# Side-chain edits at the interface of a nanobody and an SMI1/KNR4 family protein

The target is an SMI1/KNR4 family protein from Acinetobacter: MVECISNSIGKALVEKGSSLNSFFKLSVNYDYGYNYDYALIVGEKYFILGGFVKNNCLYYYIYDDYVRVVPTILFDIEKYCLNNDMSFYIDNNQGGCLGVVFNPLNKIDYWYEKYLDEDVDVVEIVNNIINLEL

The starting nanobody, numbered sequentially along its chain, is: QVQLVESGGGLVQPRGSLRLSCAASGFTIRLVPLSWYRQAPGKEREMVSTINGGGKRINYSDSVKGRFTISRDNAKNTVYLHMNSLKPEDTAVYYCNAGRGPYPPWGQGTQVTVSS

Predicted starting complex, target first:
């Protein structure tokens, strides 16, 4: 679980200031990306299903009634450690980038695209992970 | 292949009503949060309304509370913005967005003009 500290990349960058390291040199070059409201609740903790690196940016798969992709800069990640039930894999949902995700999702090709298409088996697997790890 | 297409904009008299629609293709909206933004000439794009994937968490900007209603129709793969009691300051290009992927897709926008 990680705590949300901001609803937008722009506000997160201001709050993190000079303490921000190079891992958060982000895709903030779009107006709608910088000021976009991710509709999260600041101060609330979110379950992390996995993550990936794309274009030098770090993203999480979070649970917010559904599994969503959000930039990691929106969260307080300094205390977060990966769960022992997660594995590295090639995230084909994101164009073949390096990722980490709860088992057995790491073994299901295009698991997130299938989840978004409401594949019954993938939705059940995701729900079981969330129910066990809450 | 992922697309959002806004429609329903137009010219309307003050205190009038419009319903904006945003049709999604290439993905299902059921599992993603949806939002409406607007941008008036010379101003920055601002949030109007959001609805989460479950439909239970709905937010409005203060400027539209009580006048606008966001809704989703998962069967039609469409999100709506019902706009009532329109004011000249509501004149803007209205955009929808779906919180899908690392770069959430935007529509091209639909113009709403409230005449004075």
């Amino acid at each position: 679980m990680v705590e949300c500290i901001s609803n937008s990349i722009g506000k997160a960058l201001v709050e993190k200031g000079s303490s921000l390291n190079s891992f958060f040199k982000l895709s903030v070059n779009y107006d709608y990306g910088y000021n976009y409201d991710y509709a999260l609740i600041v101060g609330e903790k979110y379950f992390i299903l996995g993550g990936f690196v794309k274009n030098n940016c770090l993203y999480y798969y979070i649970y917010d009634d559904y599994v969503r992709v959000v930039p990691t800069i929106l969260f307080d990640i300094e205390k977060y450690c990966l769960n022992n039930d997660m594995s590295f894999y090639i995230d084909n949902n994101q164009g073949g980038c390096l990722g980490v995700v709860f088992n057995p999702l790491n073994k299901i090709d295009y698991w997130y695209e299938k989840y978004l298409d409401e594949d019954v088996d993938v939705v059940e697997i995701v729900n079981n992970i969330i129910n066990l790890e809450l | 292949q992922v697309q959002l297409v806004e429609s329903g904009g137009g010219l309307v008299q003050p205190r009038g009503s419009l319903r904006l629609s945003c049709a999604a293709s290439g993905f299902t909206i059921r599992l993603v949060p949806l939002s409406w933004y607007r941008q008036a000439p010379g101003k920055e794009r601002e949030m109007v309304s959001t609805i989460n994937g479950g439909g239970k968490r709905i937010n409005y900007s203060d400027s539209v509370k009580g006048r606008f209603t966001i809704s989703r129709d998962n069967a039609k793969n469409t999100v709506y913005l019902h706009m009532n009691s329109l004011k000249p300051e509501d004149t803007a290009v209205y955009y929808c967005n779906a919180g899908r992927g690392p770069y959430p897709p935007w529509g091209q926008g639909t113009q709403v003009t409230v005449s004075s």

All structures here are predicted, and the effect of each edit on binding is computed rather than measured.

## The CDR3 and CDR1 loops

The first design makes the edit A98->M in the binder's CDR3 and ranks lower than the starting sequence, which remains the baseline. Neither version can be placed reliably on the target, so contacts cannot explain the difference.

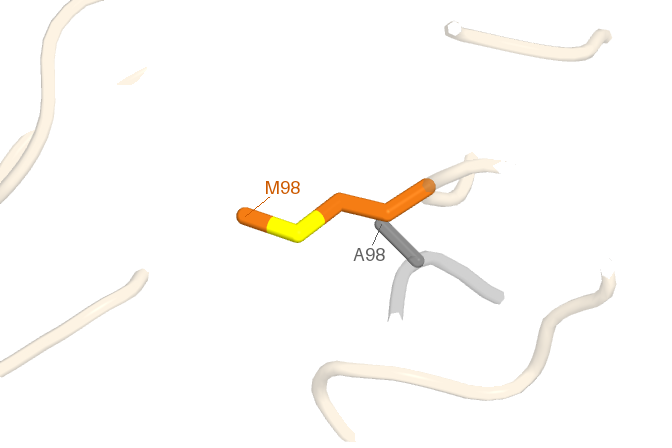
The binder edit A98->M, with no target residue near enough to draw; close-ups show the old side chain in gray, the new one in orange and target residues in blue. In every panel, a dashed line is a polar contact in that particular model; the discussion ignores those that don't recur across predictions.

Further along CDR3, G101->N is predicted to be deleterious and is dropped. Asparagine allows the backbone less freedom than glycine, but with the binding mode uncertain both before and after, the cause stays open.

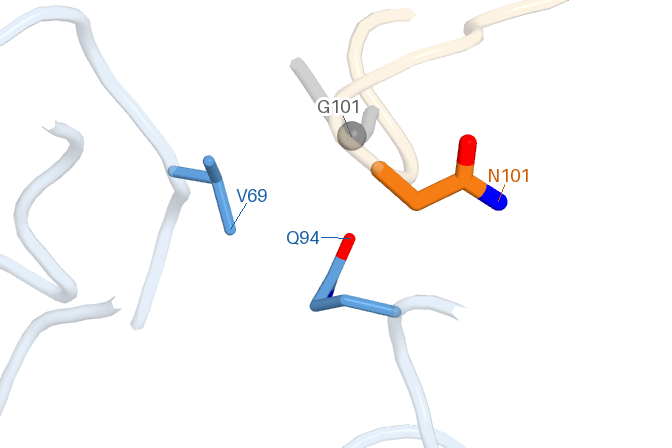
The binder edit G101->N, with target V69 and Q94.

With L31->K in CDR1, predicted affinity increases, and this design becomes the baseline. The nanobody now adopts a defined position, in which K31 lies against target Y66, Y115 and L116 and forms a salt bridge with target E118. Lysine plausibly suits this mixed site because its methylene groups can cover nonpolar surface while its amino group pairs with the acid, which leucine cannot do.

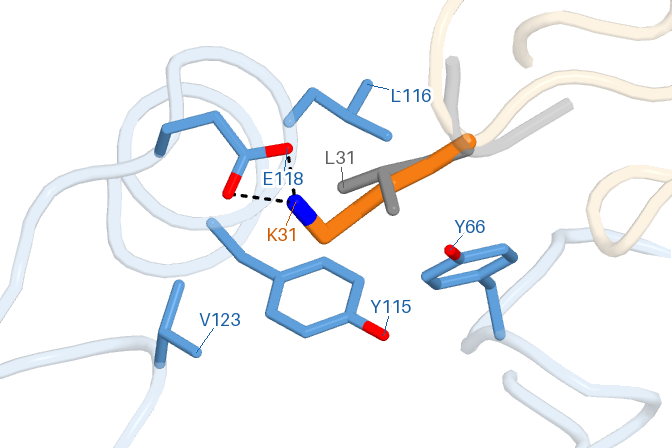
The binder edit L31->K among target Y66, Y115, L116 and E118.

The CDR3 edit G99->L weakens the modelled interaction and is not kept. Glycine only grazes target Y36, and with leucine the binding mode becomes uncertain again. In this background, the loop may depend on the small size or flexibility of glycine.

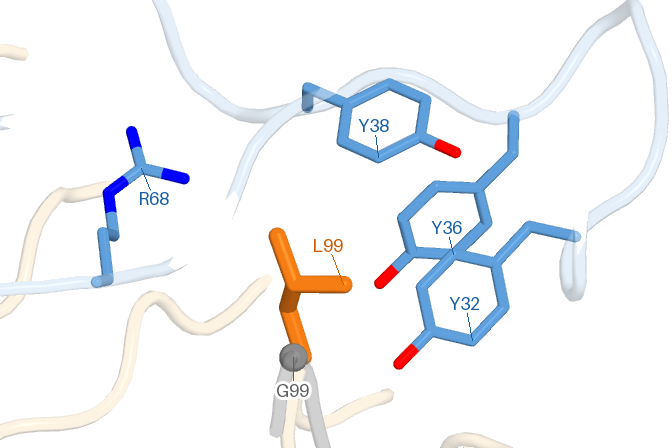
The binder edit G99->L, with target Y32, Y36, Y38 and R68.

A design combining R30->E, K31->S and S35->H in CDR1 with R100->K in CDR3 ranks far lower and is discarded. In the baseline, binder R30 and K31 both form salt bridges with target E118, while binder S35 and R100 make only glancing contact. The variant has no reliable placement. Removing both positive charges and introducing an acid near target E118 is a likely cause, although the four edits are not separated.

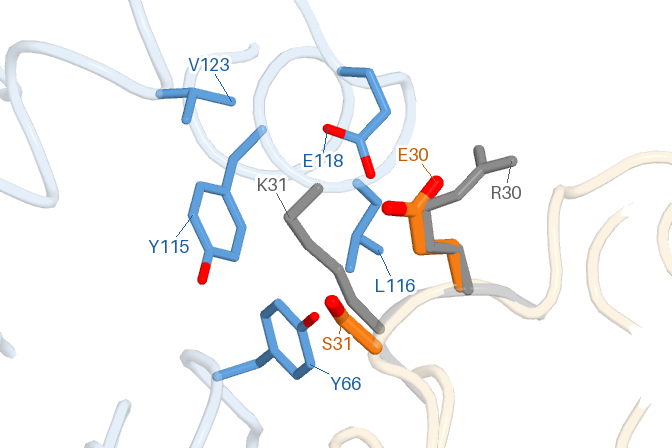
The binder edits K31->S and R30->E, with the variant laid onto the earlier pose beside target Y66, Y115, L116 and E118.

## The tip of CDR3

P102->F is predicted to stabilize the complex and is carried forward. Proline rests against target F52 and Y59, whereas phenylalanine meets target F52, V69 and Q94. A larger aromatic side chain probably covers this mostly nonpolar patch better.

The whole binder also shifts, so the gain need not be purely local. Binder K31 trades target Y66 for D65, while binder V32 and the backbone of G99 take up contact with that tyrosine. Binder R30 loses its salt bridge to target E118.

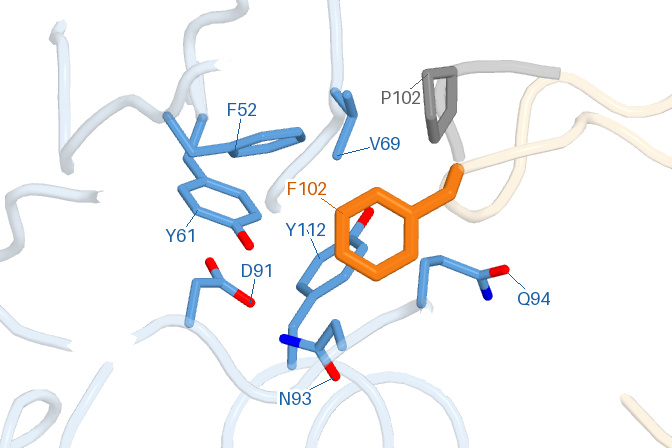
The binder edit P102->F, with surrounding target residues including F52, V69 and Q94.

At the next position, Y103->R leaves predicted affinity about the same, and the baseline keeps its tyrosine. Both side chains lie against target Y32. Arginine adds a backbone hydrogen bond to that residue and a salt bridge with target D31, but it also approaches the positive charge of target K54. Elsewhere, binder K31 regains target Y66 and binder F102 loses target V69. These gains and costs may cancel.

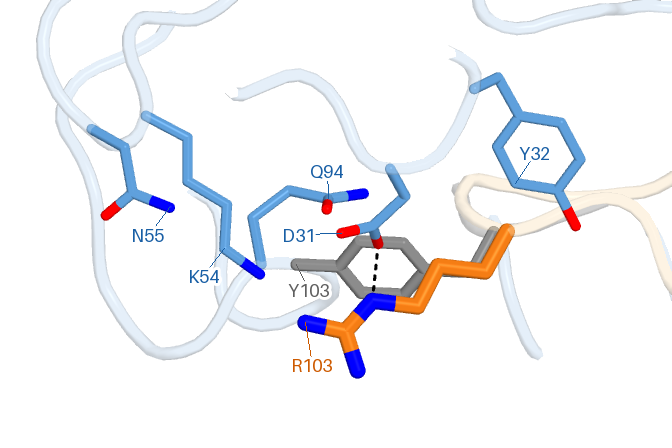
The binder edit Y103->R near target D31, Y32 and K54.

## The target segment from Y36 to A39

Predicted affinity decreases with T50->R in CDR2, so threonine stays. Threonine already sits against target D37, and arginine keeps that contact, adds a salt bridge to it and reaches target A39. The contacts do not explain the loss, though confining and desolvating a long charged side chain can cost more than an ion pair returns.

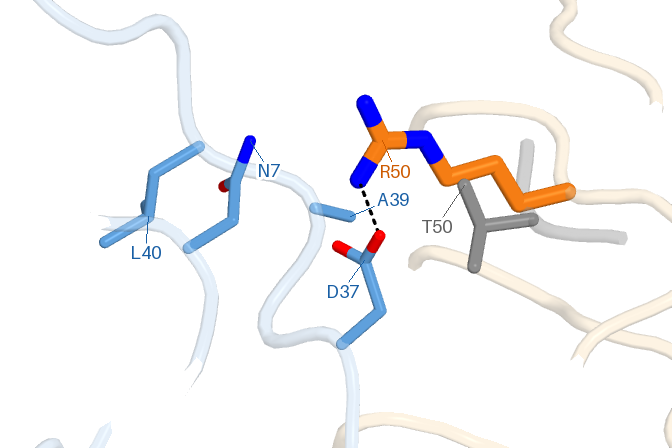
The binder edit T50->R, with target N7, D37, A39 and L40.

The CDR1 edit P33->L makes the modelled interaction stronger and enters the baseline. Proline contacts only target R68, while leucine extends to target Y38 and A39 as well, suggesting that it fills nonpolar space beyond the reach of proline.

The binder shifts again. Its R30 recovers the salt bridge with target E118, and its K31 leaves target D65 for Y66 and Y115, while binder V32 and G99 give up their contacts with target Y66. This rearrangement may share in the benefit.

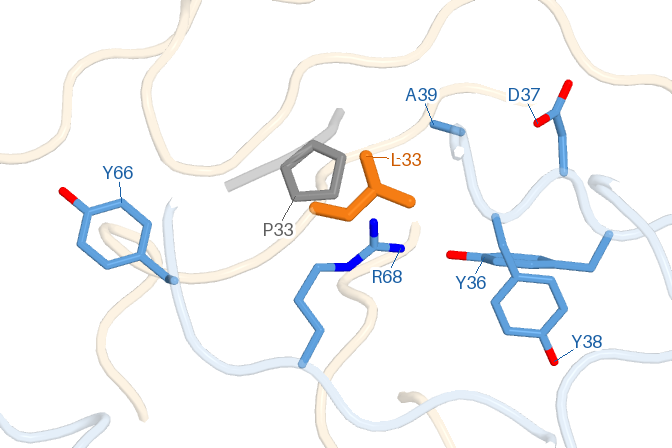
The binder edit P33->L, with target residues including Y38, A39 and R68.

On this baseline, which now carries F102 and L33, G99->L is predicted to be neutral and is not adopted. Where glycine only brushes target Y36, leucine lies against both Y36 and Y38. Binder M47 gains contact with target D37, but binder L33 loses target R68, possibly an even trade. The same edit is predicted to be deleterious in the earlier background, so its effect depends on the rest of the binder.

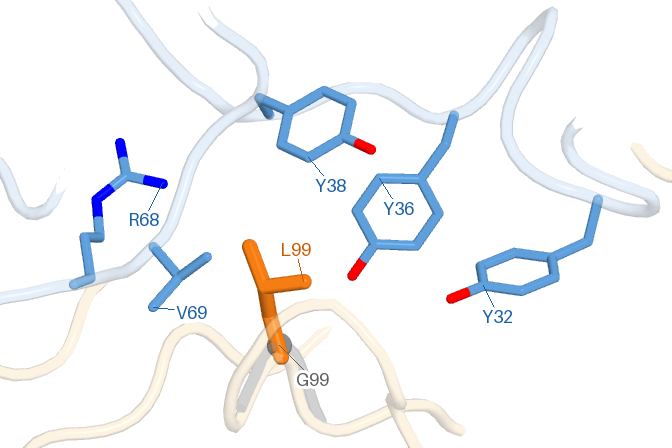
The binder edit G99->L beside target Y32, Y36, Y38, R68 and V69.

## CDR3 and CDR2

The design with Y103->M ranks about level with the baseline, which is retained. By now the binder's tyrosine only skims target Y32, and methionine finds no lasting contact. Together with the arginine result, this suggests that the side chain at binder position 103 contributes little.

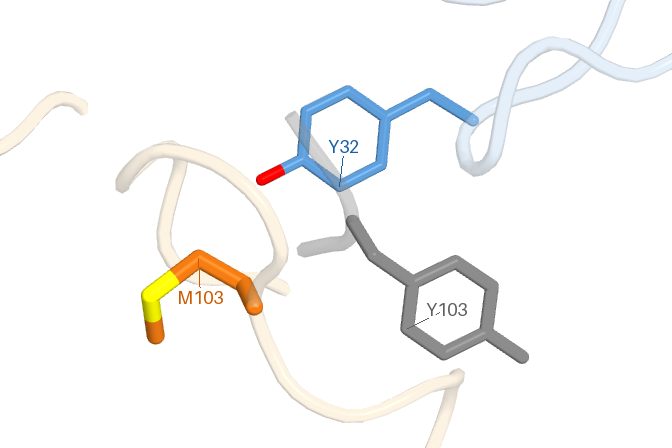
The binder edit Y103->M near target Y32, with the old binder laid onto the new pose.

Together, R57->Y in CDR2 and G101->S, F102->W and P104->E in CDR3 are predicted to destabilize the complex, and none is kept. Binder R57 forms a salt bridge with target D64 and a hydrogen bond to the backbone of target A39, although it lies near the like charge of target R68. Tyrosine gives up both bonds, keeps contact with target I41 and hydrogen-bonds to target N7 and D37 instead.

In CDR3, serine exchanges a backbone hydrogen bond to target Y32 for a bond to target Q94. Tryptophan retains target F52, K54 and Y59 but loses Q94, and glutamate replaces the packing of proline against target Y32 with a backbone hydrogen bond. Elsewhere, binder T50 and N59 gain hydrogen bonds, while binder E44 and N52 lose theirs. The missing salt bridge may matter, but no single edit can be blamed.

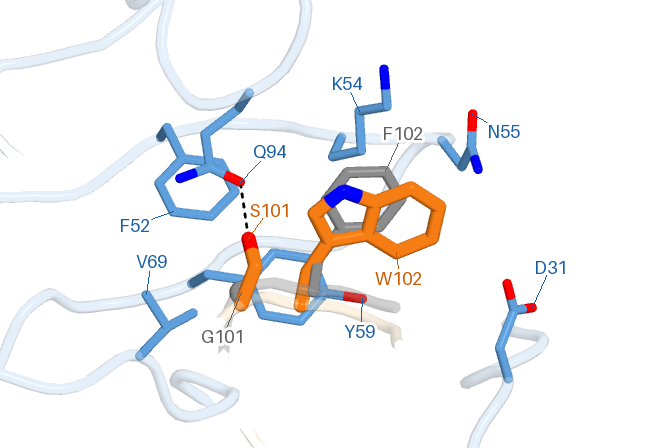
The binder edits F102->W and G101->S, with target residues including F52, K54, Y59 and Q94.

With G99->F, the modelled interaction gets weaker, and the baseline stands. Phenylalanine reaches target Y32, Y36, Y38 and V69, far more surface than glycine touches, and binder F102 gains a backbone hydrogen bond to target Q94. Binder L33 loses target R68, but this also happens in the neutral leucine design, so the contacts alone do not account for the result. The rigid ring may crowd the site or strain the loop.

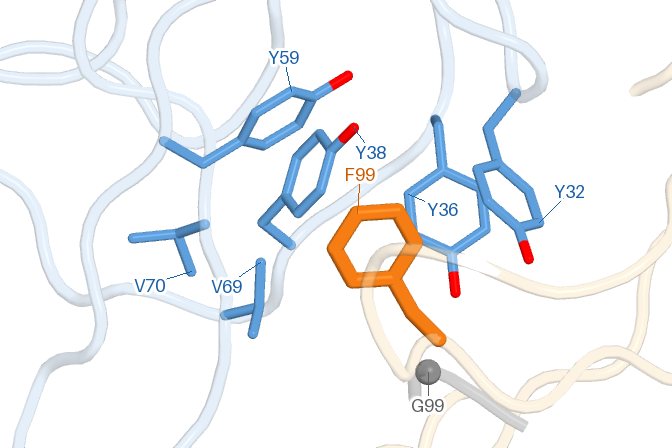
The binder edit G99->F among target Y32, Y36, Y38 and V69.

## CDR1 and the neighbouring loops

A design combining R30->K and V32->L in CDR1, N52->T in CDR2 and G99->L in CDR3 ranks higher and becomes the baseline. Binder K30 preserves the salt bridge with target E118 and packs against it, though the hydrogen bond from arginine to target Y66 is gone. Binder L32 settles against target L116, which valine scarcely reaches. Binder T52 loses the hydrogen bond that asparagine makes to target D65 and finds no stable partner.

Binder L99 again lies against target Y36 and Y38, with the same gain at binder M47 and loss at binder L33 as before. Because G99->L alone is predicted to be neutral on the same baseline, the benefit appears to require at least one of the other edits. Closer nonpolar packing by L32 is a reasonable candidate, but no design isolates it.

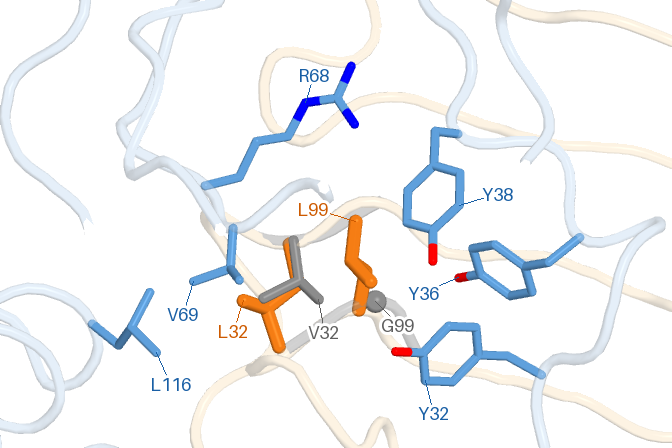
The binder edits G99->L and V32->L, with target residues including Y36, Y38 and L116.

T28->K in CDR1 is predicted to be neutral, and threonine is retained. Threonine hydrogen-bonds to target D117, whereas lysine lies along that residue and bonds to its backbone. No salt bridge forms, so the edit seems merely to exchange one polar contact for another.

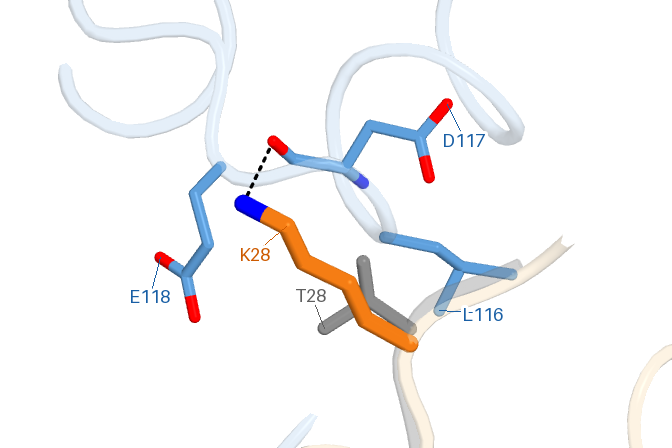
The binder edit T28->K beside target L116, D117 and E118.

## The interface as a whole

The best design carries R30->K, L31->K, V32->L, P33->L, N52->T, G99->L and P102->F. It ranks far higher than the starting nanobody, and its interface is predicted with confidence.

Its sequence is: QVQLVESGGGLVQPRGSLRLSCAASGFTIKKLLLSWYRQAPGKEREMVSTITGGGKRINYSDSVKGRFTISRDNAKNTVYLHMNSLKPEDTAVYYCNALRGFYPPWGQGTQVTVSS

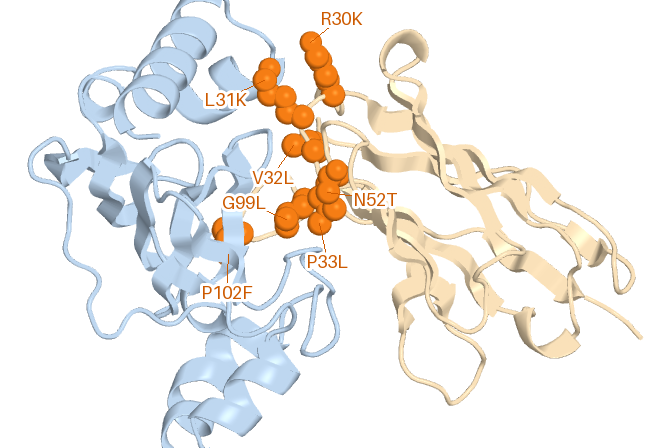
The whole final complex, with the target in pale blue, the binder in pale orange and side chains that differ from the start as orange spheres.

The predictions favor a CDR1 that combines positive charge with nonpolar bulk. Lysines at binder positions 30 and 31 pair with target E118, and leucines at 32 and 33 cover target L116, Y38 and A39. In CDR3, they favor phenylalanine at 102, which ends up against target Y30, F52, K54 and Y59. The evidence is clearest for binder K31, L33 and F102, each predicted to be beneficial as a single edit.

In the modelled complex, binder Y37, N97, L99 and W106 gather around target Y36, binder R57 pairs with target D64, and binder P104 rests on target Y32. These contacts look worth preserving, although their individual benefits are not established.

The predictions disfavor arginine at binder position 50 and phenylalanine at 99, where even leucine is accepted only in some backgrounds. They strongly disfavor the combination that strips the positive charges from 30 and 31. Added contacts or salt bridges do not by themselves raise predicted affinity, and the edits tried at binder positions 28 and 103 make little difference.